Biochemist: The target is the ribonuclease P protein component from Streptococcus.

Target sequence: MKKTHRVKSDKDFKAIFDYGKSAANRHFVLYYLDKNYPHYRVGLSVSKKLGNAVVRNNIKRKIRHAFMELSQDIDHKDYVIIARKGVENLDYQAIKKNMIHVFSIAKCYSKKG

Starting minibinder sequence: QTLAGVARDAMDEVIDFTPGKLERRRLRKVKKAVLKVVKGIKSKKRIKRKVRKAALKEGRRQGLTLQLVLIMIDLVNDIISLANV

The predicted pose of the binder on its target:
Amino acid sequence: MKKTHRVKSDKDFKAIFDYGKSAANRHFVLYYLDKNYPHYRVGLSVSKKLGNAVVRNNIKRKIRHAFMELSQDIDHKDYVIIARKGVENLDYQAIKKNMIHVFSIAKCYSKKG
Amino acid sequence: QTLAGVARDAMDEVIDFTPGKLERRRLRKVKKAVLKVVKGIKSKKRIKRKVRKAALKEGRRQGLTLQLVLIMIDLVNDIISLANV
Repeated sequence: MKKTHRVKSDKDFKAIFDYGKSAANRHFVLYYLDKNYPHYRVGLSVSKKLGNAVVRNNIKRKIRHAFMELSQDIDHKDYVIIARKGVENLDYQAIKKNMIHVFSIAKCYSKKG
Repeated sequence: QTLAGVARDAMDEVIDFTPGKLERRRLRKVKKAVLKVVKGIKSKKRIKRKVRKAALKEGRRQGLTLQLVLIMIDLVNDIISLANV
């Protein structure tokens, strides 16, 4: 199964780590590849320490949904978003707020309207 | 919490999400080297300098790419900057 539009393989993650930059806040680590692309790709990493597979999948879904809502305001780059300890306690709006914040630290967020 | 403890936890986070068993093993050795030189430091500026120096030295010895070591340094030092002491 090929997913050419997702950052899921070890090779794709390694490229972002090898050539990218990072930013962090209390709840997220963000890796981003500081190059212009015609579209974005997003990989998510949620540690097993945050919960079982059901809990981790629910966290991933909230992060993906927040990213989709924010994407018109986020630069089109390759991203890996890592959830830190504490994310499991956040509601959706807190996740969205913390995502805006970490993308702003990375200088990848610009409110377009 | 101590700044050395913050550094340890940050390095563990970086190791956990780094792909590759060999790279994770080598980063654990970098972690050990860094922890030896940051024990007891209470200044964020000083601990960040020590983290950088020790991680570059040990990363080179372990054969890690410069970029992977720099990612670890940047991430750990950002987290240190966020710490409440």

Structural biologist: Every structure and binding outcome we discuss is a computed prediction, and none comes from an assay.

Biochemist: What do E13W and F17Y do to the starting binder?

Structural biologist: Together they are predicted to destabilize the complex. Both put larger aromatic side chains on helix 1, but neither design docks reliably, so contacts cannot explain the result.

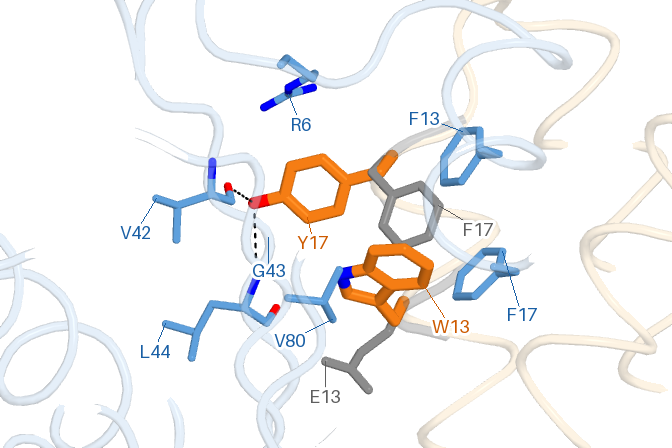
E13W and F17Y, with the old binder overlaid on the new pose, old side chains gray, new ones orange, and target residues including Phe13 and Phe17 blue. Only one of the repeated predictions is pictured each time, with dashes for its possible hydrogen bonds; the text goes by what most predictions agree on, which may be fewer bonds.

Biochemist: And F17V with L82H?

Structural biologist: This pair is also predicted to destabilize the complex. The binder loses a ring on helix 1 and gains polarity on helix 4, with its placement still uncertain.

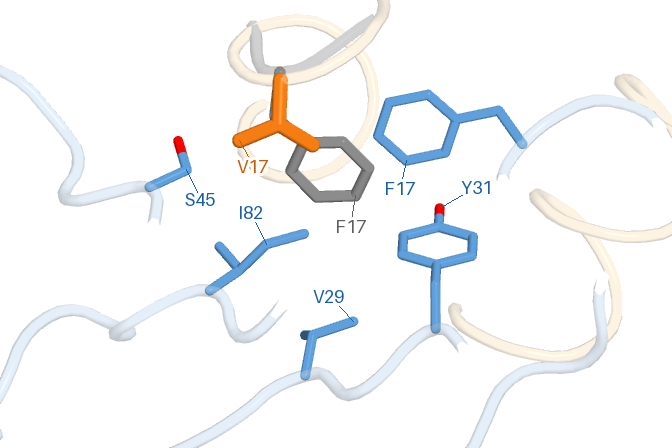
F17V beside target Phe17, Val29, Tyr31 and Ile82.

Biochemist: What about I79V and L82F?

Structural biologist: Predicted stability is about unchanged. Both helix 4 positions stay hydrophobic, one smaller and one larger, and no clear binding mode emerges.

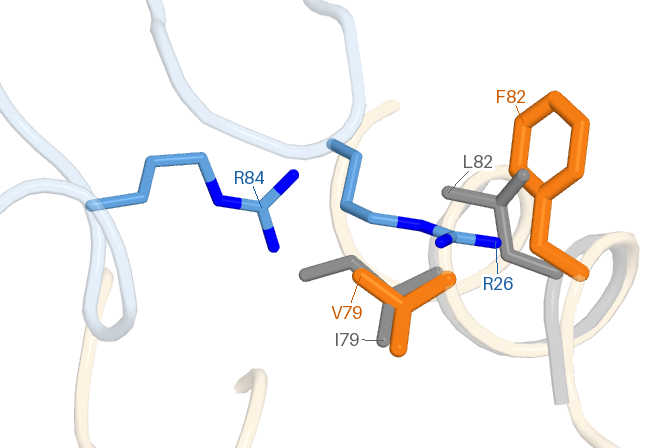
I79V and L82F near target Arg26 and Arg84, with the old binder overlaid on the new pose.

Biochemist: How does E13I with L82K fare?

Structural biologist: It is predicted to destabilize the complex. Removing an acid from helix 1 and adding lysine to helix 4 makes the binder more positive, but there is no dependable pose to interpret.

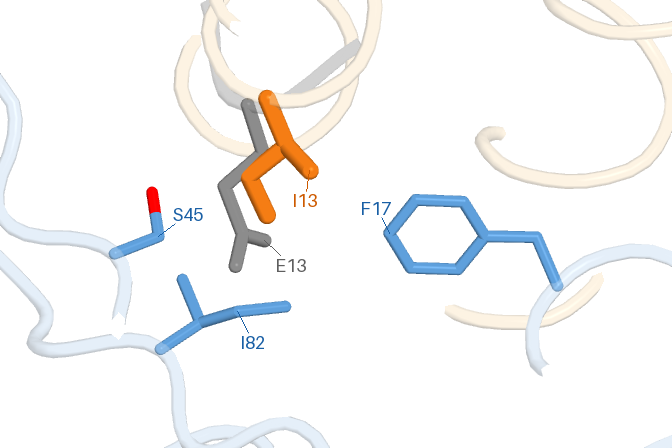
E13I near target Phe17, Ser45 and Ile82, with the old binder overlaid on the new pose.

Biochemist: And F17M alone?

Structural biologist: Trading that helix 1 ring for flexible methionine is predicted to destabilize the complex. Docking remains unresolved, and the starting design is still the current lead.

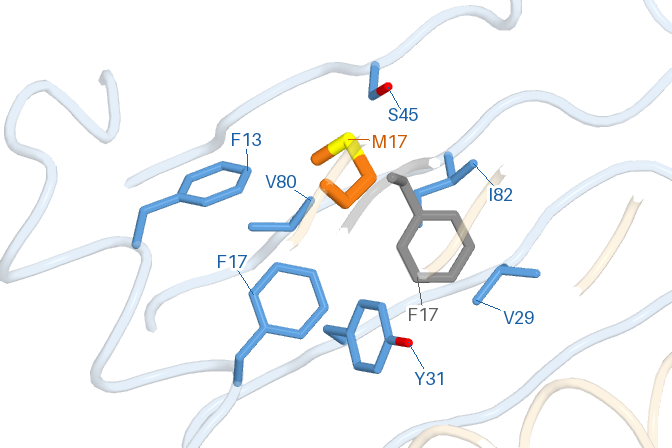
F17M among target residues including Phe17, Val29, Tyr31 and Ile82.

Biochemist: What happens with I71N?

Structural biologist: It is predicted to stabilize the complex greatly, and it becomes the current lead. The previously unsettled binder now has a well-defined pose. Its Asn71, on helix 4, hydrogen-bonds to target Ser22 and the Gly20 backbone, and rests against target Lys21, Ser22 and Tyr31. An isoleucine side chain cannot form hydrogen bonds, so the amide probably fixes the helix against this loop and strand.

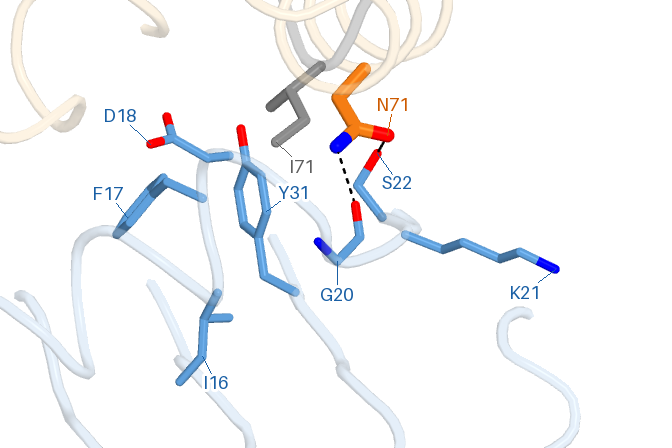
I71N with target Gly20, Lys21, Ser22 and Tyr31.

Biochemist: From there, what do T65N and N71Y give?

Structural biologist: They are predicted to destabilize the complex severely, and the defined pose disappears. In the current lead, the binder's loop residue Thr65 hydrogen-bonds to the target's Asp18 backbone and touches Asp18 and Tyr19. Tyrosine may be too bulky for the niche of binder Asn71, though either substitution could be responsible.

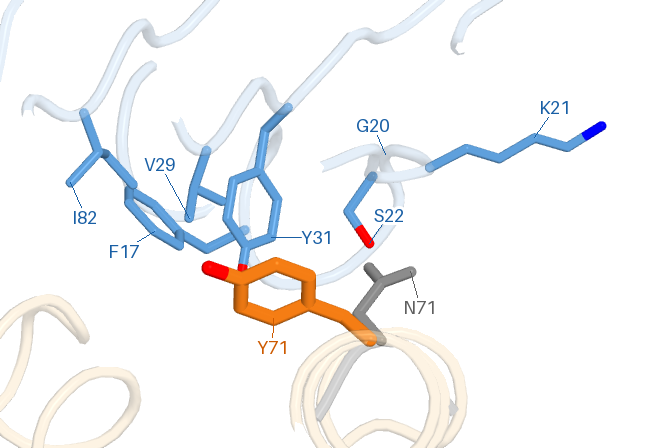
N71Y overlaid on the earlier pose, near target Gly20, Lys21, Ser22 and Tyr31.

Biochemist: How about E23V with D74N?

Structural biologist: The pair is predicted to stabilize the complex, and both are carried forward. Binder Glu23, on helix 2, has a salt bridge to target Lys14 but also lies near the like-charged target Asp18. Valine keeps no lasting contact, and neither aspartate nor asparagine has one at position 74 on helix 4. Relief of repulsion may help, but this round cannot separate the two substitutions.

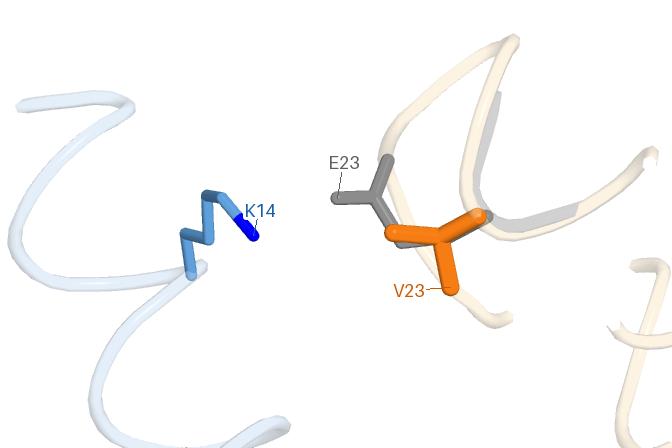
E23V with target Lys14.

Biochemist: What comes of V14L and T65I?

Structural biologist: They are predicted to destabilize the complex sharply, leaving no reliable pose. Binder Val14, on helix 1, only grazes target Tyr31, while binder Thr65 bonds to the target's Asp18 backbone. Losing the threonine hydroxyl is a plausible cause, although the larger leucine could also disturb packing.

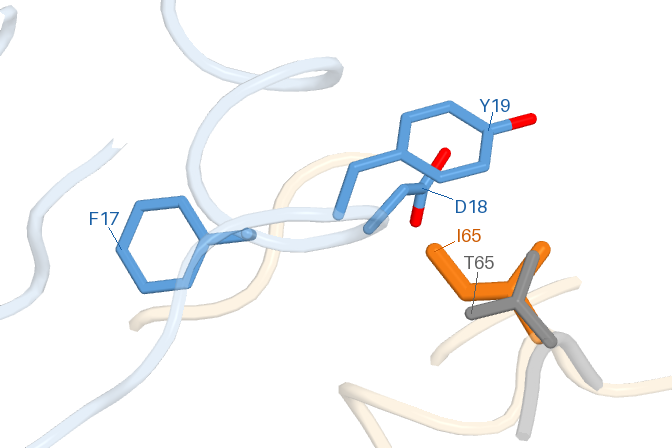
T65I overlaid on the earlier pose, beside target Phe17, Asp18 and Tyr19.

Biochemist: And T18M?

Structural biologist: It makes little difference to predicted stability and is not kept. In this binder loop, threonine just brushes target Phe17, whereas methionine packs against it. Meanwhile, binder Asp16 exchanges its salt bridge to target Lys49 for a hydrogen bond to target Ser47, and binder Ile79 leaves target Arg84. The gains and losses may cancel.

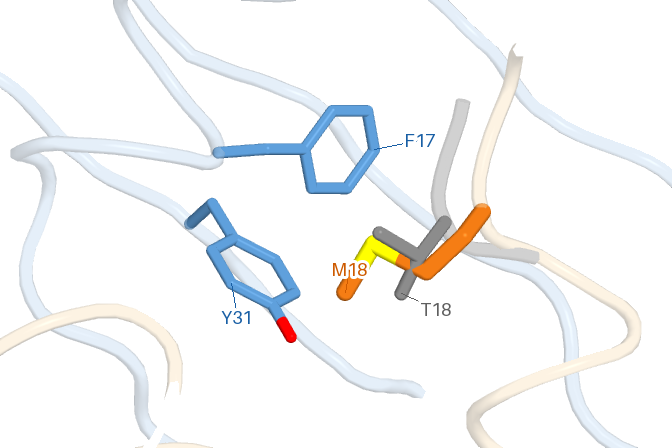
T18M near target Phe17 and Tyr31.

Biochemist: What does the neighbouring substitution, P19I, do?

Structural biologist: Isoleucine there is predicted to destabilize the complex. Binder Pro19 lies against target Phe17, and isoleucine reaches target Phe13 as well, while binder Gln67 gains a hydrogen bond to the target's Gly20 backbone. These added contacts do not explain the decline. Perhaps the loop depends on proline's rigidity.

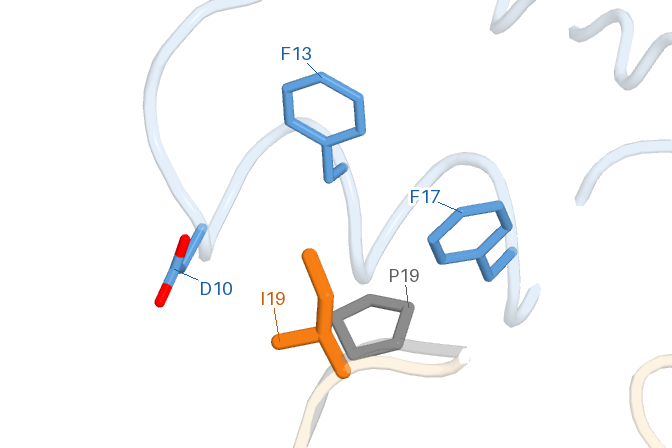
P19I with target Asp10, Phe13 and Phe17.

Biochemist: How does D78V turn out?

Structural biologist: It is predicted to stabilize the complex and joins the current lead. On helix 4, binder Asp78 hardly reaches target Ala24, but valine packs against it. A nonpolar side chain probably suits that alanine's methyl group better than a carboxylate, which is costly to remove from water. Binder Asn74 also now hydrogen-bonds to the backbone and side chain of target Ser22.

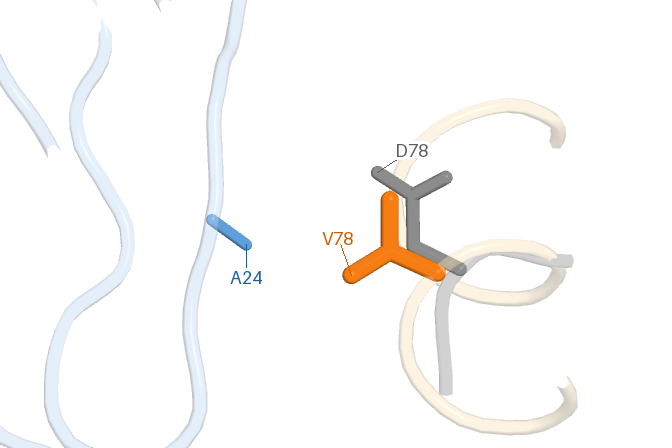
D78V beside target Ala24.

Biochemist: What about F17V with L82E?

Structural biologist: That combination is predicted to destabilize the complex. Binder Phe17 nestles against target Phe17, Val29, Tyr31 and Ile82, and valine retains only Ile82. Binder Leu82 has only glancing contacts, whereas glutamate forms a salt bridge with target Arg84, lies against target Arg26 and bonds to its backbone. Packing by binder Leu68 and Leu75 shifts too. The lost aromatic coverage may outweigh the polar gains.

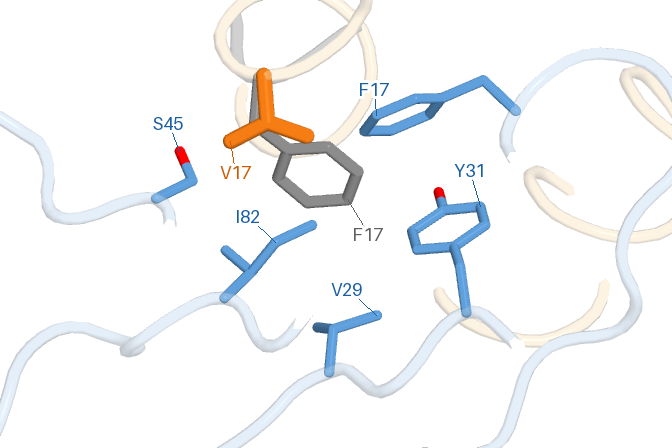
F17V with target Phe17, Val29, Tyr31 and Ile82.

Biochemist: And N71Q?

Structural biologist: The longer amide is predicted to destabilize the complex. Glutamine keeps asparagine's hydrogen bonds to target Ser22, but loses the bond to the target's Gly20 backbone and the contact with Tyr31. Binder Gln67 picks up a bond to Gly20, apparently without compensating. Asparagine seems to have the length to bridge both sites.

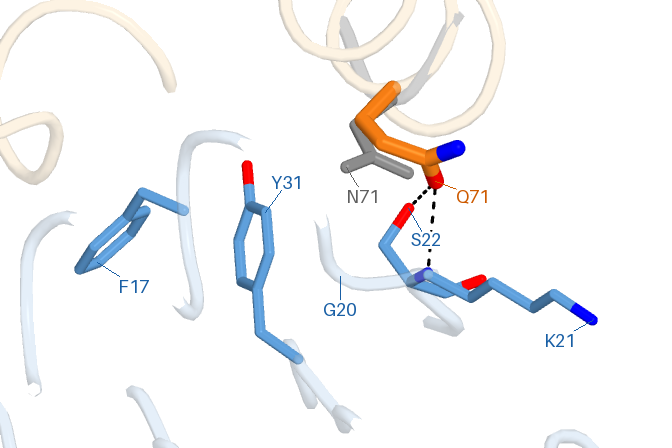
N71Q near target Gly20, Lys21, Ser22 and Tyr31.

Biochemist: What do F17M and I79D do together?

Structural biologist: The complex is predicted to be about as stable as before, so the current lead stays. Methionine touches the same hydrophobic target patch as phenylalanine. At binder position 79, a salt bridge replaces isoleucine's packing against target Arg84, while other helix 4 contacts rearrange. Since F17M alone is unfavourable in the starting design, the salt bridge might offset a cost here, but the backgrounds differ.

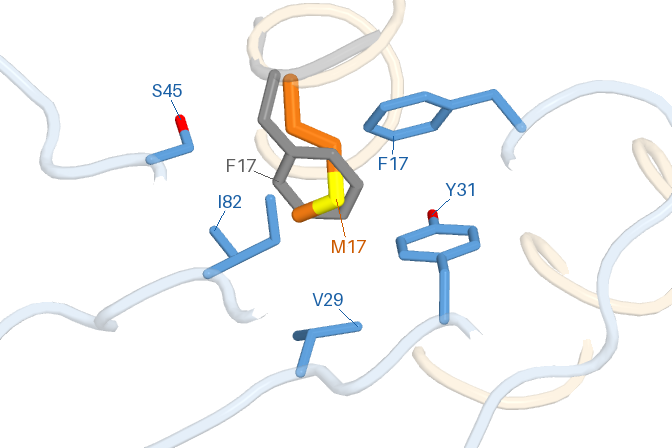
F17M beside target Phe17, Val29, Tyr31 and Ile82.

Biochemist: How about D16L and N74F?

Structural biologist: These are predicted to destabilize the complex. On helix 1, leucine still touches target Lys49 but gives up the salt bridge of binder Asp16. Phenylalanine lies against target Ser22 and Ala23, without the hydrogen bonds of binder Asn74. Both trade a matched polar interaction for simple packing, and either loss could matter.

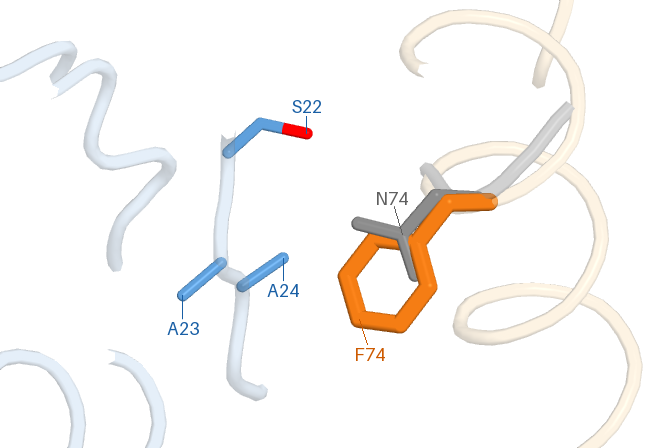
N74F with target Ser22, Ala23 and Ala24.

Biochemist: What does T65S change?

Structural biologist: Predicted stability holds roughly level, and threonine stays. Serine preserves the hydrogen bond to the target's Asp18 backbone but loses contact with target Tyr19. Binder Gln67 switches from touching target Gly20 to bonding with its backbone. This suggests that the hydroxyl matters more than the methyl, consistent with the rounds containing T65N and T65I.

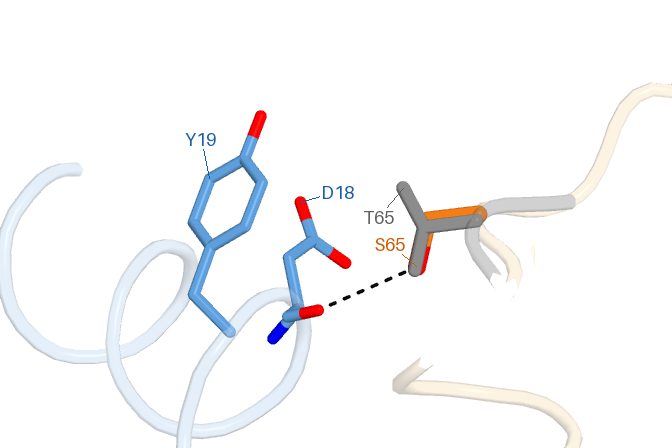
T65S beside target Asp18 and Tyr19.

Biochemist: And E13R?

Structural biologist: Reversing that charge is predicted to destabilize the complex greatly. Binder Glu13, on helix 1, forms a salt bridge with target Arg84, and with arginine the binder no longer docks convincingly. Replacing attraction with repulsion is a likely reason. The earlier pairs containing E13W and E13I also remove this acid and fare worse.

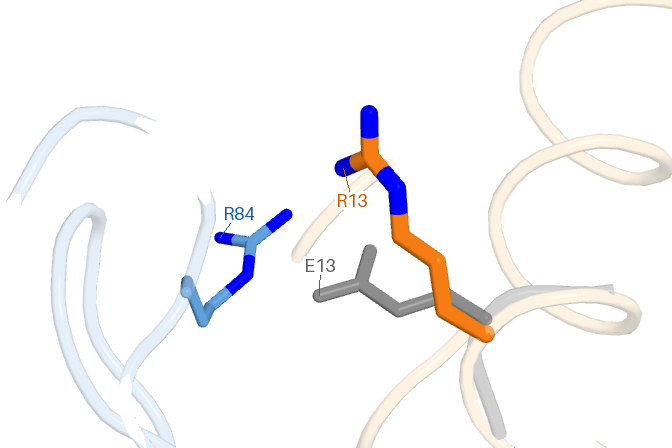
E13R overlaid on the earlier pose, near target Arg84.

Biochemist: Which design ranks best overall?

Structural biologist: The one carrying I71N, E23V, D74N and D78V, which together are predicted to stabilize the complex greatly relative to the start.

Its sequence: QTLAGVARDAMDEVIDFTPGKLVRRRLRKVKKAVLKVVKGIKSKKRIKRKVRKAALKEGRRQGLTLQLVLNMINLVNVIISLANV

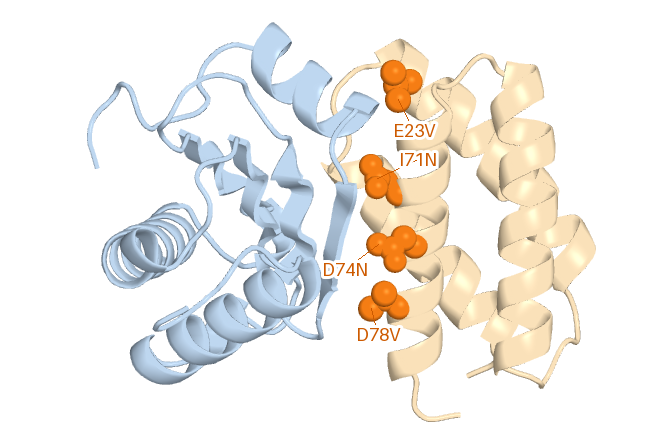
The whole final complex, with the target pale blue, the binder pale orange, and side chains that differ from the start as orange spheres.

Biochemist: So what does this target want from a binder?

Structural biologist: The predictions favor compact polar side chains along the target's Asp18 to Ser22 stretch. Binder Asn71 has the clearest support, bridging target Gly20 and Ser22. It is flanked by a hydroxyl at binder position 65, from threonine or serine, and by Asn74, whose contribution is never isolated.

They also favor nonpolar side chains facing the target's hydrophobic surface. Binder Phe17 covers target Phe17, Val29, Tyr31 and Ile82, with methionine tolerated alongside I79D. Binder Pro19 and Leu75 share that patch, and binder Val78 meets target Ala24. Acids at binder positions 13 and 16 complement target Arg84 and Lys49.

The predictions argue against a positive charge at binder position 13, a longer or hydrophobic residue at 71, isoleucine at 19 and aspartate at 78. With less certainty, because the substitutions come in pairs, they discourage shrinking position 17, removing the hydroxyl at 65, and making 16 and 74 hydrophobic.